User: The target is small ribosomal subunit protein bS6 from Synergistota.

Target sequence: MRPYEMLVLMSAELEDHKEEIEKIEEVLTGLEGEIVKTDAWGRKRLAYPIDKKTEGFYALFTFKLSPDQLGELNRVLGLRPNVYRQMVIRLDEK

Starting nanobody: QVQLVESGGGLVQAGGSLRLSCAASGSISSDYAAGWYRQAPGKQRELVAAIDSDDWIAYADSVKGRFTLSRDNAKNTVYLQMNSLKPEDTAVYYCNVWDDDAYWGQGTQVTVSS

Structure prediction before any mutation:
């Protein structure tokens, strides 16, 4: 298990961003990940439009996961229609 | 093995500016991702800004509008332009670069005085 942070950009037009966050947490735990913290950063203006949208909702997930599961994590999140981008940051602790 | 060399830290008055640089030496993928973290005394390390291999850039709320992350892929160098600095920005700033592996710099001290 290695430490990661994941920044997720999702649609700002969702009625309940907490529900989408919970679904993403379920993906992490379904891959046997351990969630350390989830921070909702809120709505932010995008540097450039995505599907003609100018705002997105950001959330930061801090978790531990087997490196072997990163490919599946990225694949599953990429199928979610309300997830526009994800960036997994490798933290590599001792 | 990749080594990161951070520079640009120092002491500055509140309202001032600094530009941090992080140069990667060694062989890294041309599509690397990078970010800046900071750690103040007695606090956990926190994400400041990050850029992925597709040039998507994100900023923490506490620095948005004041800090600008940029990358020069020809030099394998990442920059953090820090404007309108506040005493609460005082921290050791760490460069993080990753592709298949992750690499960390040793950190550069930024001190913002009142």

All structures and effects on binding here are computed predictions, not measurements.

The first replacement is D100→N in the binder's CDR3, numbering each chain sequentially. The backbone of D100 hydrogen-bonds to target R90. Would this mutant outcompete the starting design, our initial reference?

Model: No, it is predicted to lose. N100 keeps that bond, but binder W104 loses its hydrogen bond to the backbone of target L91. A negative charge near target R90 may be useful.

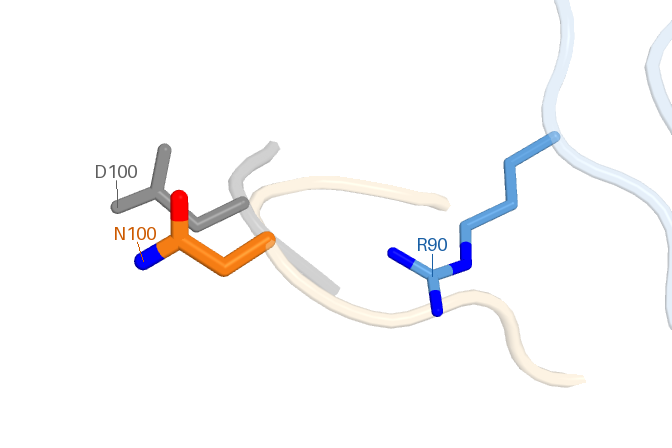
D100→N beside target R90, with the old side chain gray, the new one orange and the target blue. Here and below, any dashes link polar atoms that lie close in one sampled model; the description keeps to bonds found in a majority of the models.

User: Binder D52, in CDR2, rests against target M87. Does binding get worse or better with D52→E?

Model: Most likely neither, by the prediction, so D52 stays. E52 still meets M87. Binder D54 gains a salt bridge to target R85 while binder W56 leaves target L7, and these changes may cancel.

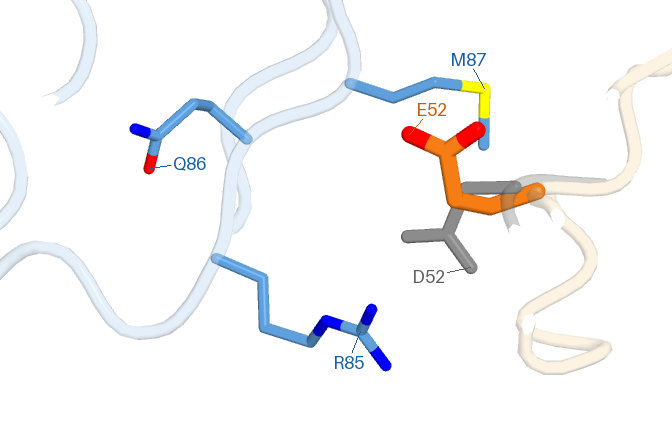
D52→E with target R85, Q86 and M87.

User: W98, in CDR3, lies against target M87, I89 and R90 and hydrogen-bonds to the V88 backbone. Where does W98→T land relative to the reference?

Model: Above it in predicted binding, so it becomes the reference. T98 touches target I89 and R90 and hydrogen-bonds to the R90 backbone. Binder W56 and A58 gain contact with target Y58, and binder W104 bonds to the backbone of target D92. A compact polar residue may let the surfaces settle closer.

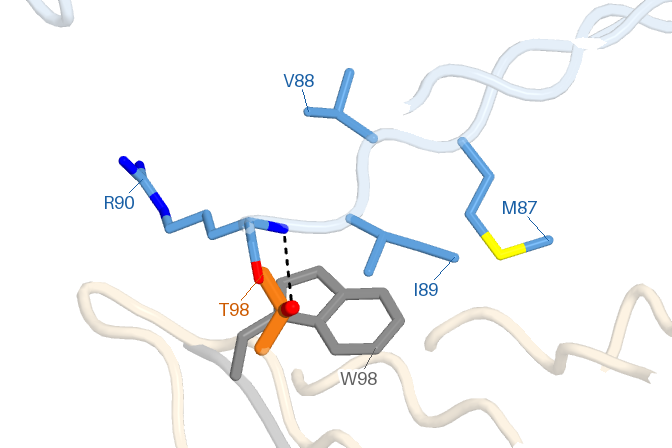
W98→T with target M87, V88, I89 and R90.

User: W56, in CDR2, nestles among target L7, L9, Y58, R85, Q86 and M87, hydrogen-bonding to Y58. Does W56→F make a weaker binder?

Model: Yes, it is predicted to be much weaker. F56 shifts toward target L46, Y48 and I50, giving up L7, Q86, M87 and the Y58 hydrogen bond. The smaller ring has no donor and probably cannot fill the site as tryptophan does.

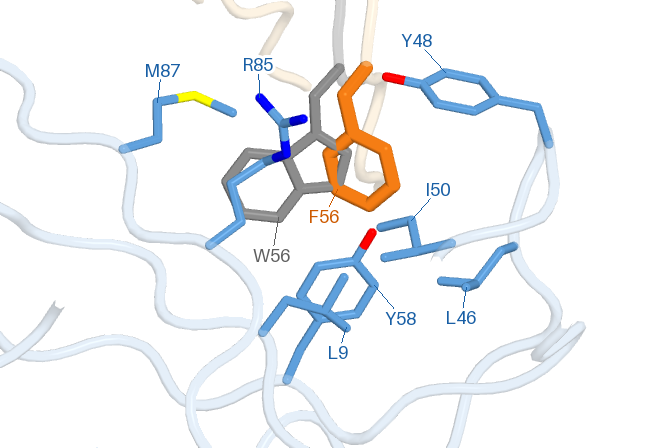
W56→F with target L9, L46, Y48, I50, Y58, R85 and M87.

User: Binder T98 touches target I89 and R90 and bonds to the R90 backbone. Does T98→R enhance binding?

Model: No, it sharply reduces predicted binding, and no reliable docked arrangement emerges. A long, positive side chain plausibly fits poorly beside target R90.

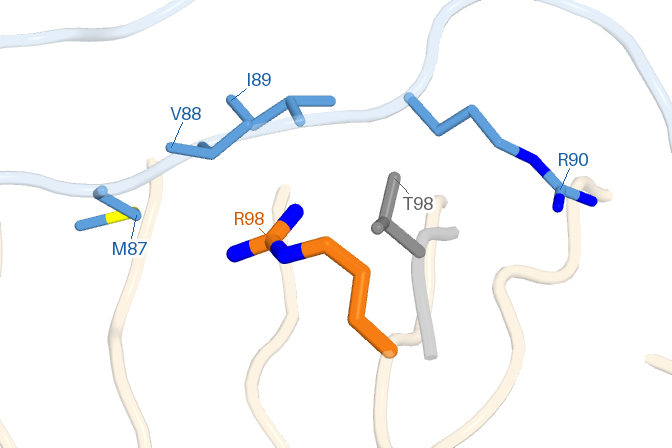
T98→R with target M87, V88, I89 and R90.

User: Y59→I + T98→I changes that same threonine along with CDR2's Y59, which grazes target W41 and K44. Would this mutant outcompete the reference?

Model: No, it is expected to lose heavily. Its placement on the target is uncertain. Losing the threonine hydroxyl could matter, but this pair cannot show which replacement is responsible.

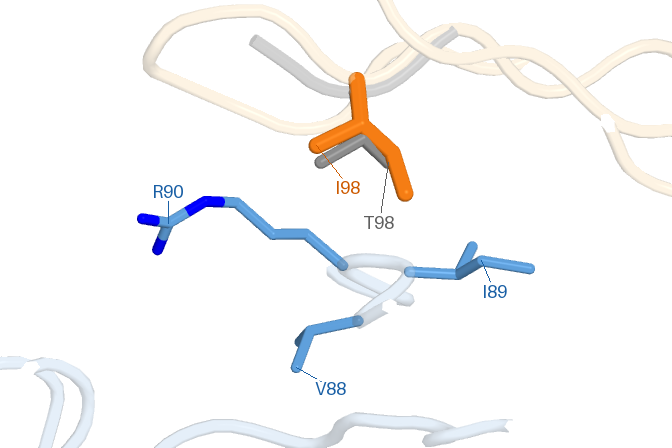
T98→I in the double mutant, laid onto the earlier design's pose, with target V88, I89 and R90.

User: Binder D52 still rests on target M87. With T98 now in place, does binding get worse or better with D52→E?

Model: Worse, the prediction suggests. E52 keeps M87, and binder D54 and D55 gain bonds to target R85 and Y48 respectively, but binder L47 loses target L60. The previously neutral extra length may be harder to accommodate in this background.

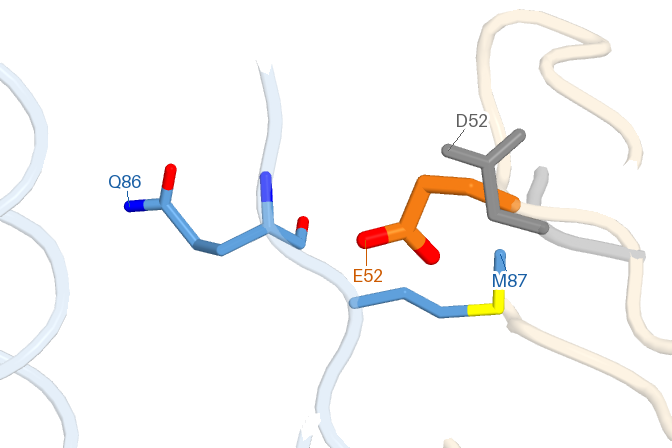
D52→E with target Q86 and M87.

User: Binder W56 fills the site around target L7, Y58 and M87, while binder Y59 skims target W41 and K44. Where does W56→I + Y59→V land?

Model: Far below the reference, as modelled. I56 touches only target I50, and the V59 backbone bonds to target K44. Binder A58 trades target L7 for W41, and binder W104 loses its bond to target D92. Emptying the tryptophan site is a plausible cause, though the pair does not isolate it.

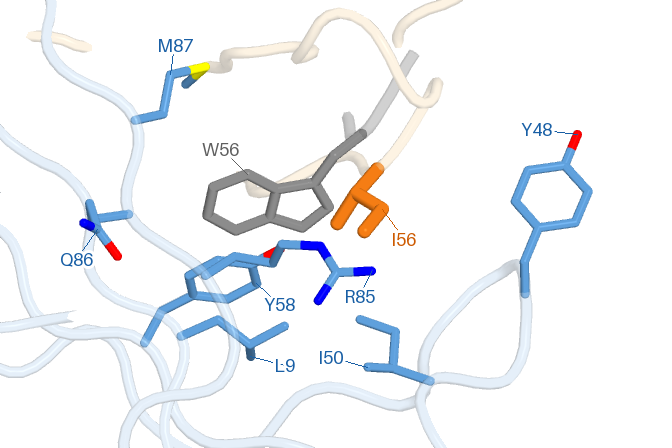
W56→I in the double mutant, with target L9, Y48, I50, Y58, R85, Q86 and M87.

User: Y103, in CDR3, only brushes target K94. Does Y103→R weaken the binder?

Model: No, predicted binding is about unchanged, and Y103 stays. R103 finds no lasting contact, so there is probably little lost or gained.

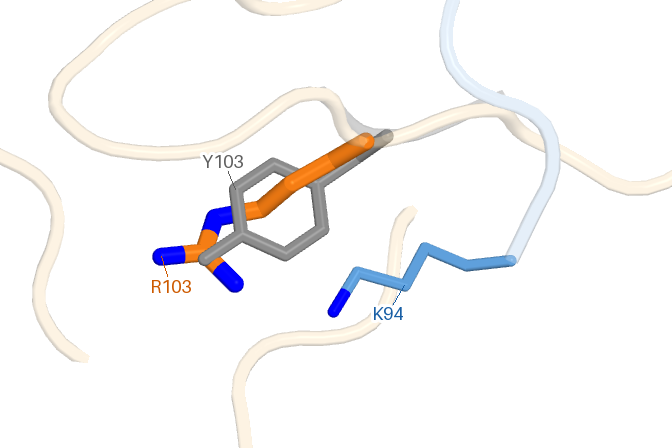
Y103→R with target K94.

User: Does W56→I alone, removing the binder's ring from the site around target L7, Y58 and M87, enhance binding?

Model: No, it greatly reduces computed binding. I56 reaches only target Y48 and I50, and binder A58 loses target L7. New salt bridges, from binder D54 and D101 to target R85 and R90, do not compensate. This replacement suffices for a large loss, probably because isoleucine cannot span the site.

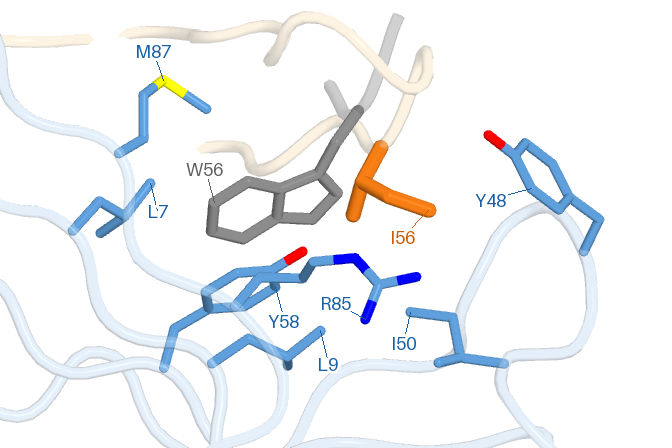
W56→I with target L7, L9, Y48, I50, Y58, R85 and M87.

User: Would W56→L, putting leucine into that same site, outcompete the reference?

Model: No, it is predicted to lose, though less severely. Binder L56 touches only target Y48, again suggesting that hydrophobicity alone cannot stand in for tryptophan. The contacts do not explain why leucine costs less than isoleucine or phenylalanine.

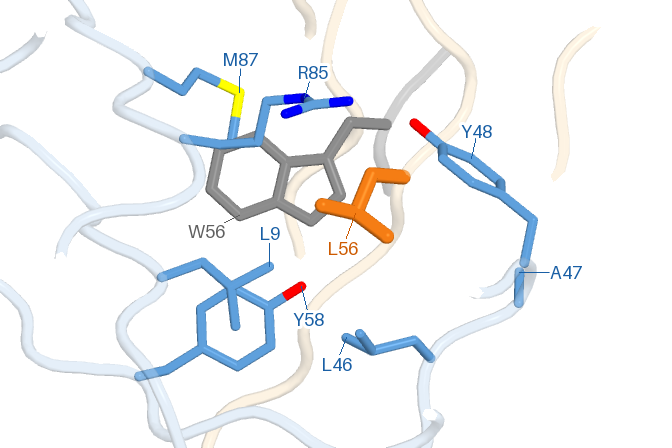
W56→L with target L9, L46, A47, Y48, Y58, R85 and M87.

User: W56→F + A102→E alters that tryptophan and CDR3's A102, which leans on target R90. Does binding get worse or better?

Model: Much worse by the prediction, with no dependable pose to inspect. W56→F is already very costly alone, so the effect of the glutamate remains unknown.

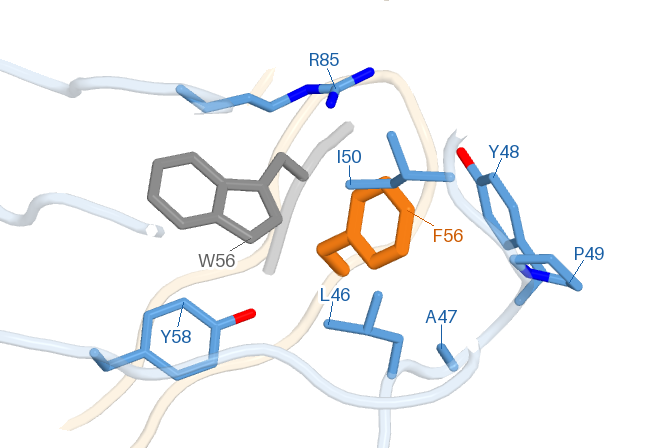
W56→F in the double mutant, with target L46, A47, Y48, P49, I50, Y58 and R85.

User: Where does T98→I land on its own, replacing the binder threonine that meets target I89 and the R90 backbone?

Model: Far below the reference in the prediction, and its position on the target is unresolved. Isoleucine branches like threonine but is bulkier and lacks the hydroxyl. Both threonine and the original tryptophan hydrogen-bond to the target's backbone, so a well-placed neutral donor seems important.

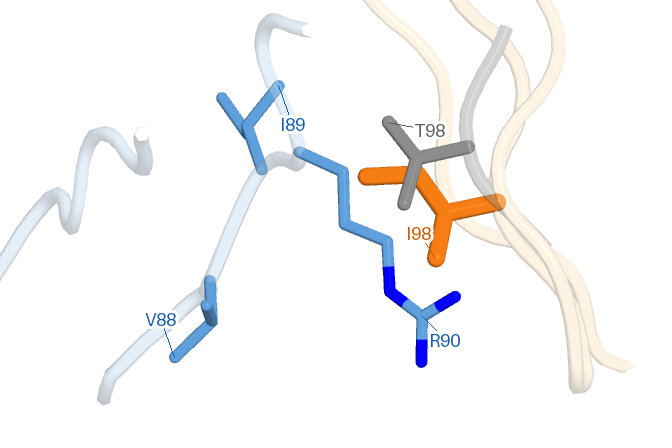
T98→I with target V88, I89 and R90.

User: In the reference, binder D99 lightly touches target R90, and binder Y103 brushes target K94. Does D99→V + Y103→E make a weaker binder?

Model: Yes, a far weaker one is expected. V99 has no stable contact, and E103 sits near the likewise negative target E93. Binder L47, A60 and W104 lose their links to target L60, W41 and D92 respectively. Charge repulsion may contribute, but neither replacement is isolated.

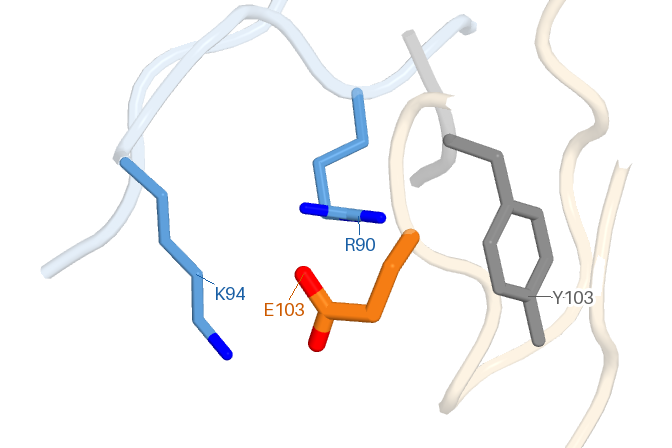
Y103→E in the double mutant, with target R90 and K94.

User: Binder D100 bonds through its backbone to target R90. Does D100→E enhance binding?

Model: No, modelled binding is essentially unaltered, so D100 stays. E100 makes the same bond. Since glutamate is tolerated and asparagine is costly, negative charge appears to matter more than length here.

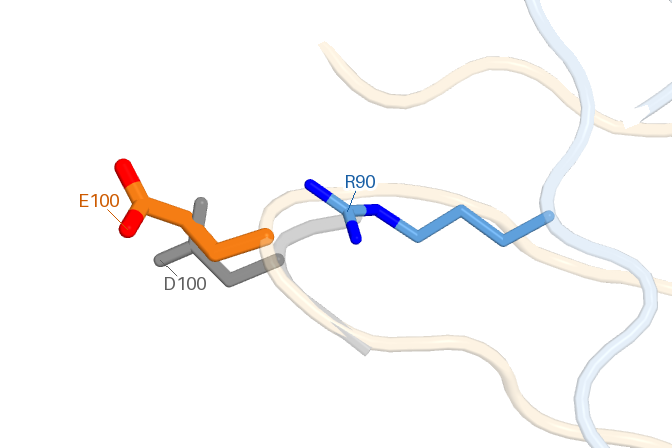
D100→E with target R90.

User: D55, in CDR2, makes only glancing contact with target Y48. Would D55→L outcompete the reference?

Model: Yes, it is predicted to, and L55 joins T98 in the new reference. L55 still only grazes Y48, while binder L47 gains contact with target L7. The local contacts do not explain the improvement.

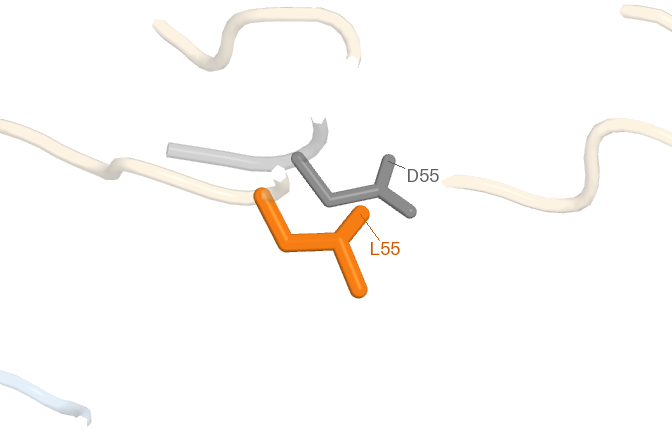
D55→L, with no target residue close enough to be drawn.

User: In CDR3, D101 skims target R90 and A102 rests against it. Does binding get worse or better with D101→S + A102→G?

Model: Better, according to the prediction, and both are carried forward. S101 still skims R90, G102 lightly touches target R90, D92, E93 and K94, and the backbone of binder D99 gains a hydrogen bond to R90. Smaller residues may let the loop settle more favorably, though neither can take the credit alone.

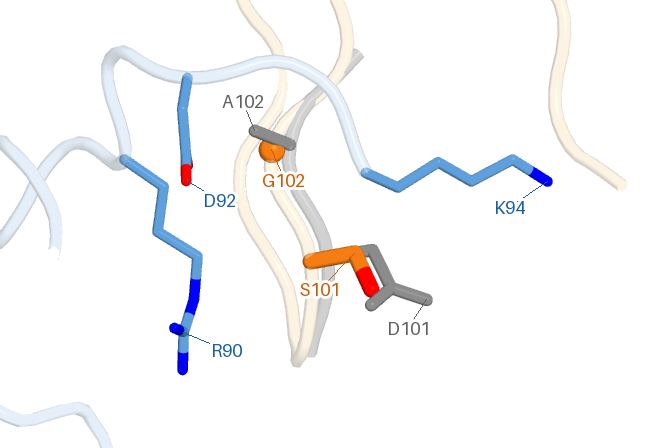
D101→S + A102→G with target R90, D92 and K94.

User: N96, in CDR3, contacts target I89 and hydrogen-bonds to the R90 backbone. Where does N96→L land relative to the reference?

Model: Far below it in computed binding. L96 keeps I89 but loses the hydrogen bond, and binder T98 slips off I89. The asparagine amide probably anchors the loop to this target strand in a way leucine cannot.

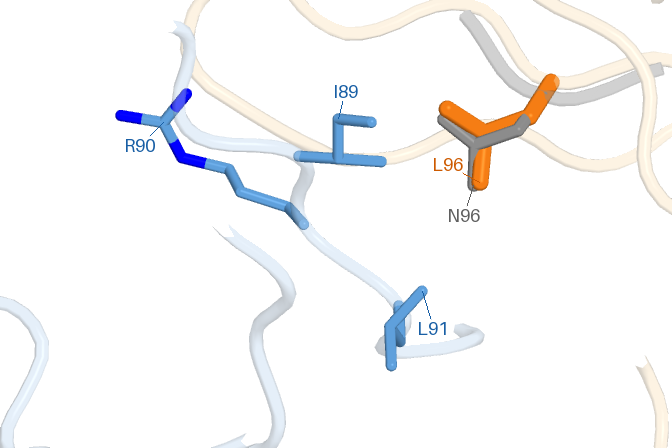
N96→L with target I89, R90 and L91.

User: Which design is best overall, and what does this target want from a binder?

Model: The best carries D55→L + W98→T + D101→S + A102→G. It is predicted to bind far better than the start, with a confidently modelled interface.

Final sequence: QVQLVESGGGLVQAGGSLRLSCAASGSISSDYAAGWYRQAPGKQRELVAAIDSDLWIAYADSVKGRFTLSRDNAKNTVYLQMNSLKPEDTAVYYCNVTDDSGYWGQGTQVTVSS

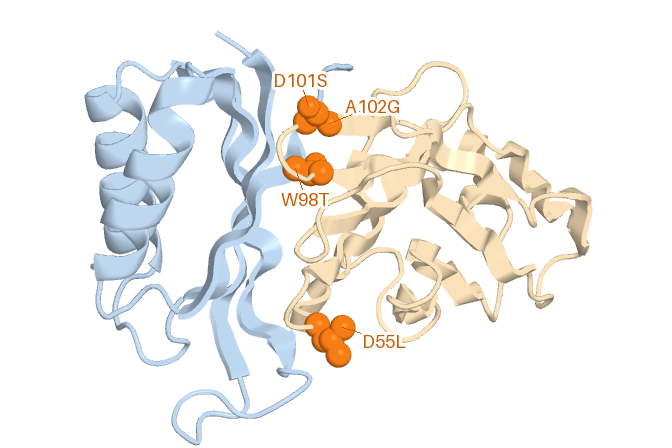
The whole final complex, with the target pale blue, the binder pale orange and side chains that differ from the start as orange spheres.

The predictions favor a binder that covers the target's hydrophobic strands and hydrogen-bonds to their exposed backbone. They favor tryptophan at binder position 56, spanning target L7, L9, Y58 and R85 through M87, and compact polar residues, N96 and T98, against target I89 and the R90 backbone. The framework also contributes in the model, though it is not varied: binder Y37, L47 and W104 cover target W41, I89 and L91, and binder D61 pairs with target K44.

Around that core, the predictions favor a binder with aspartate at 52, leucine at 55, an acidic residue at 100, and S101 together with G102. They disfavor smaller hydrophobic residues at 56, leucine at 96, isoleucine or arginine at 98, and V99 combined with E103. New salt bridges at the rim are not predicted to make up for losing the tryptophan at 56.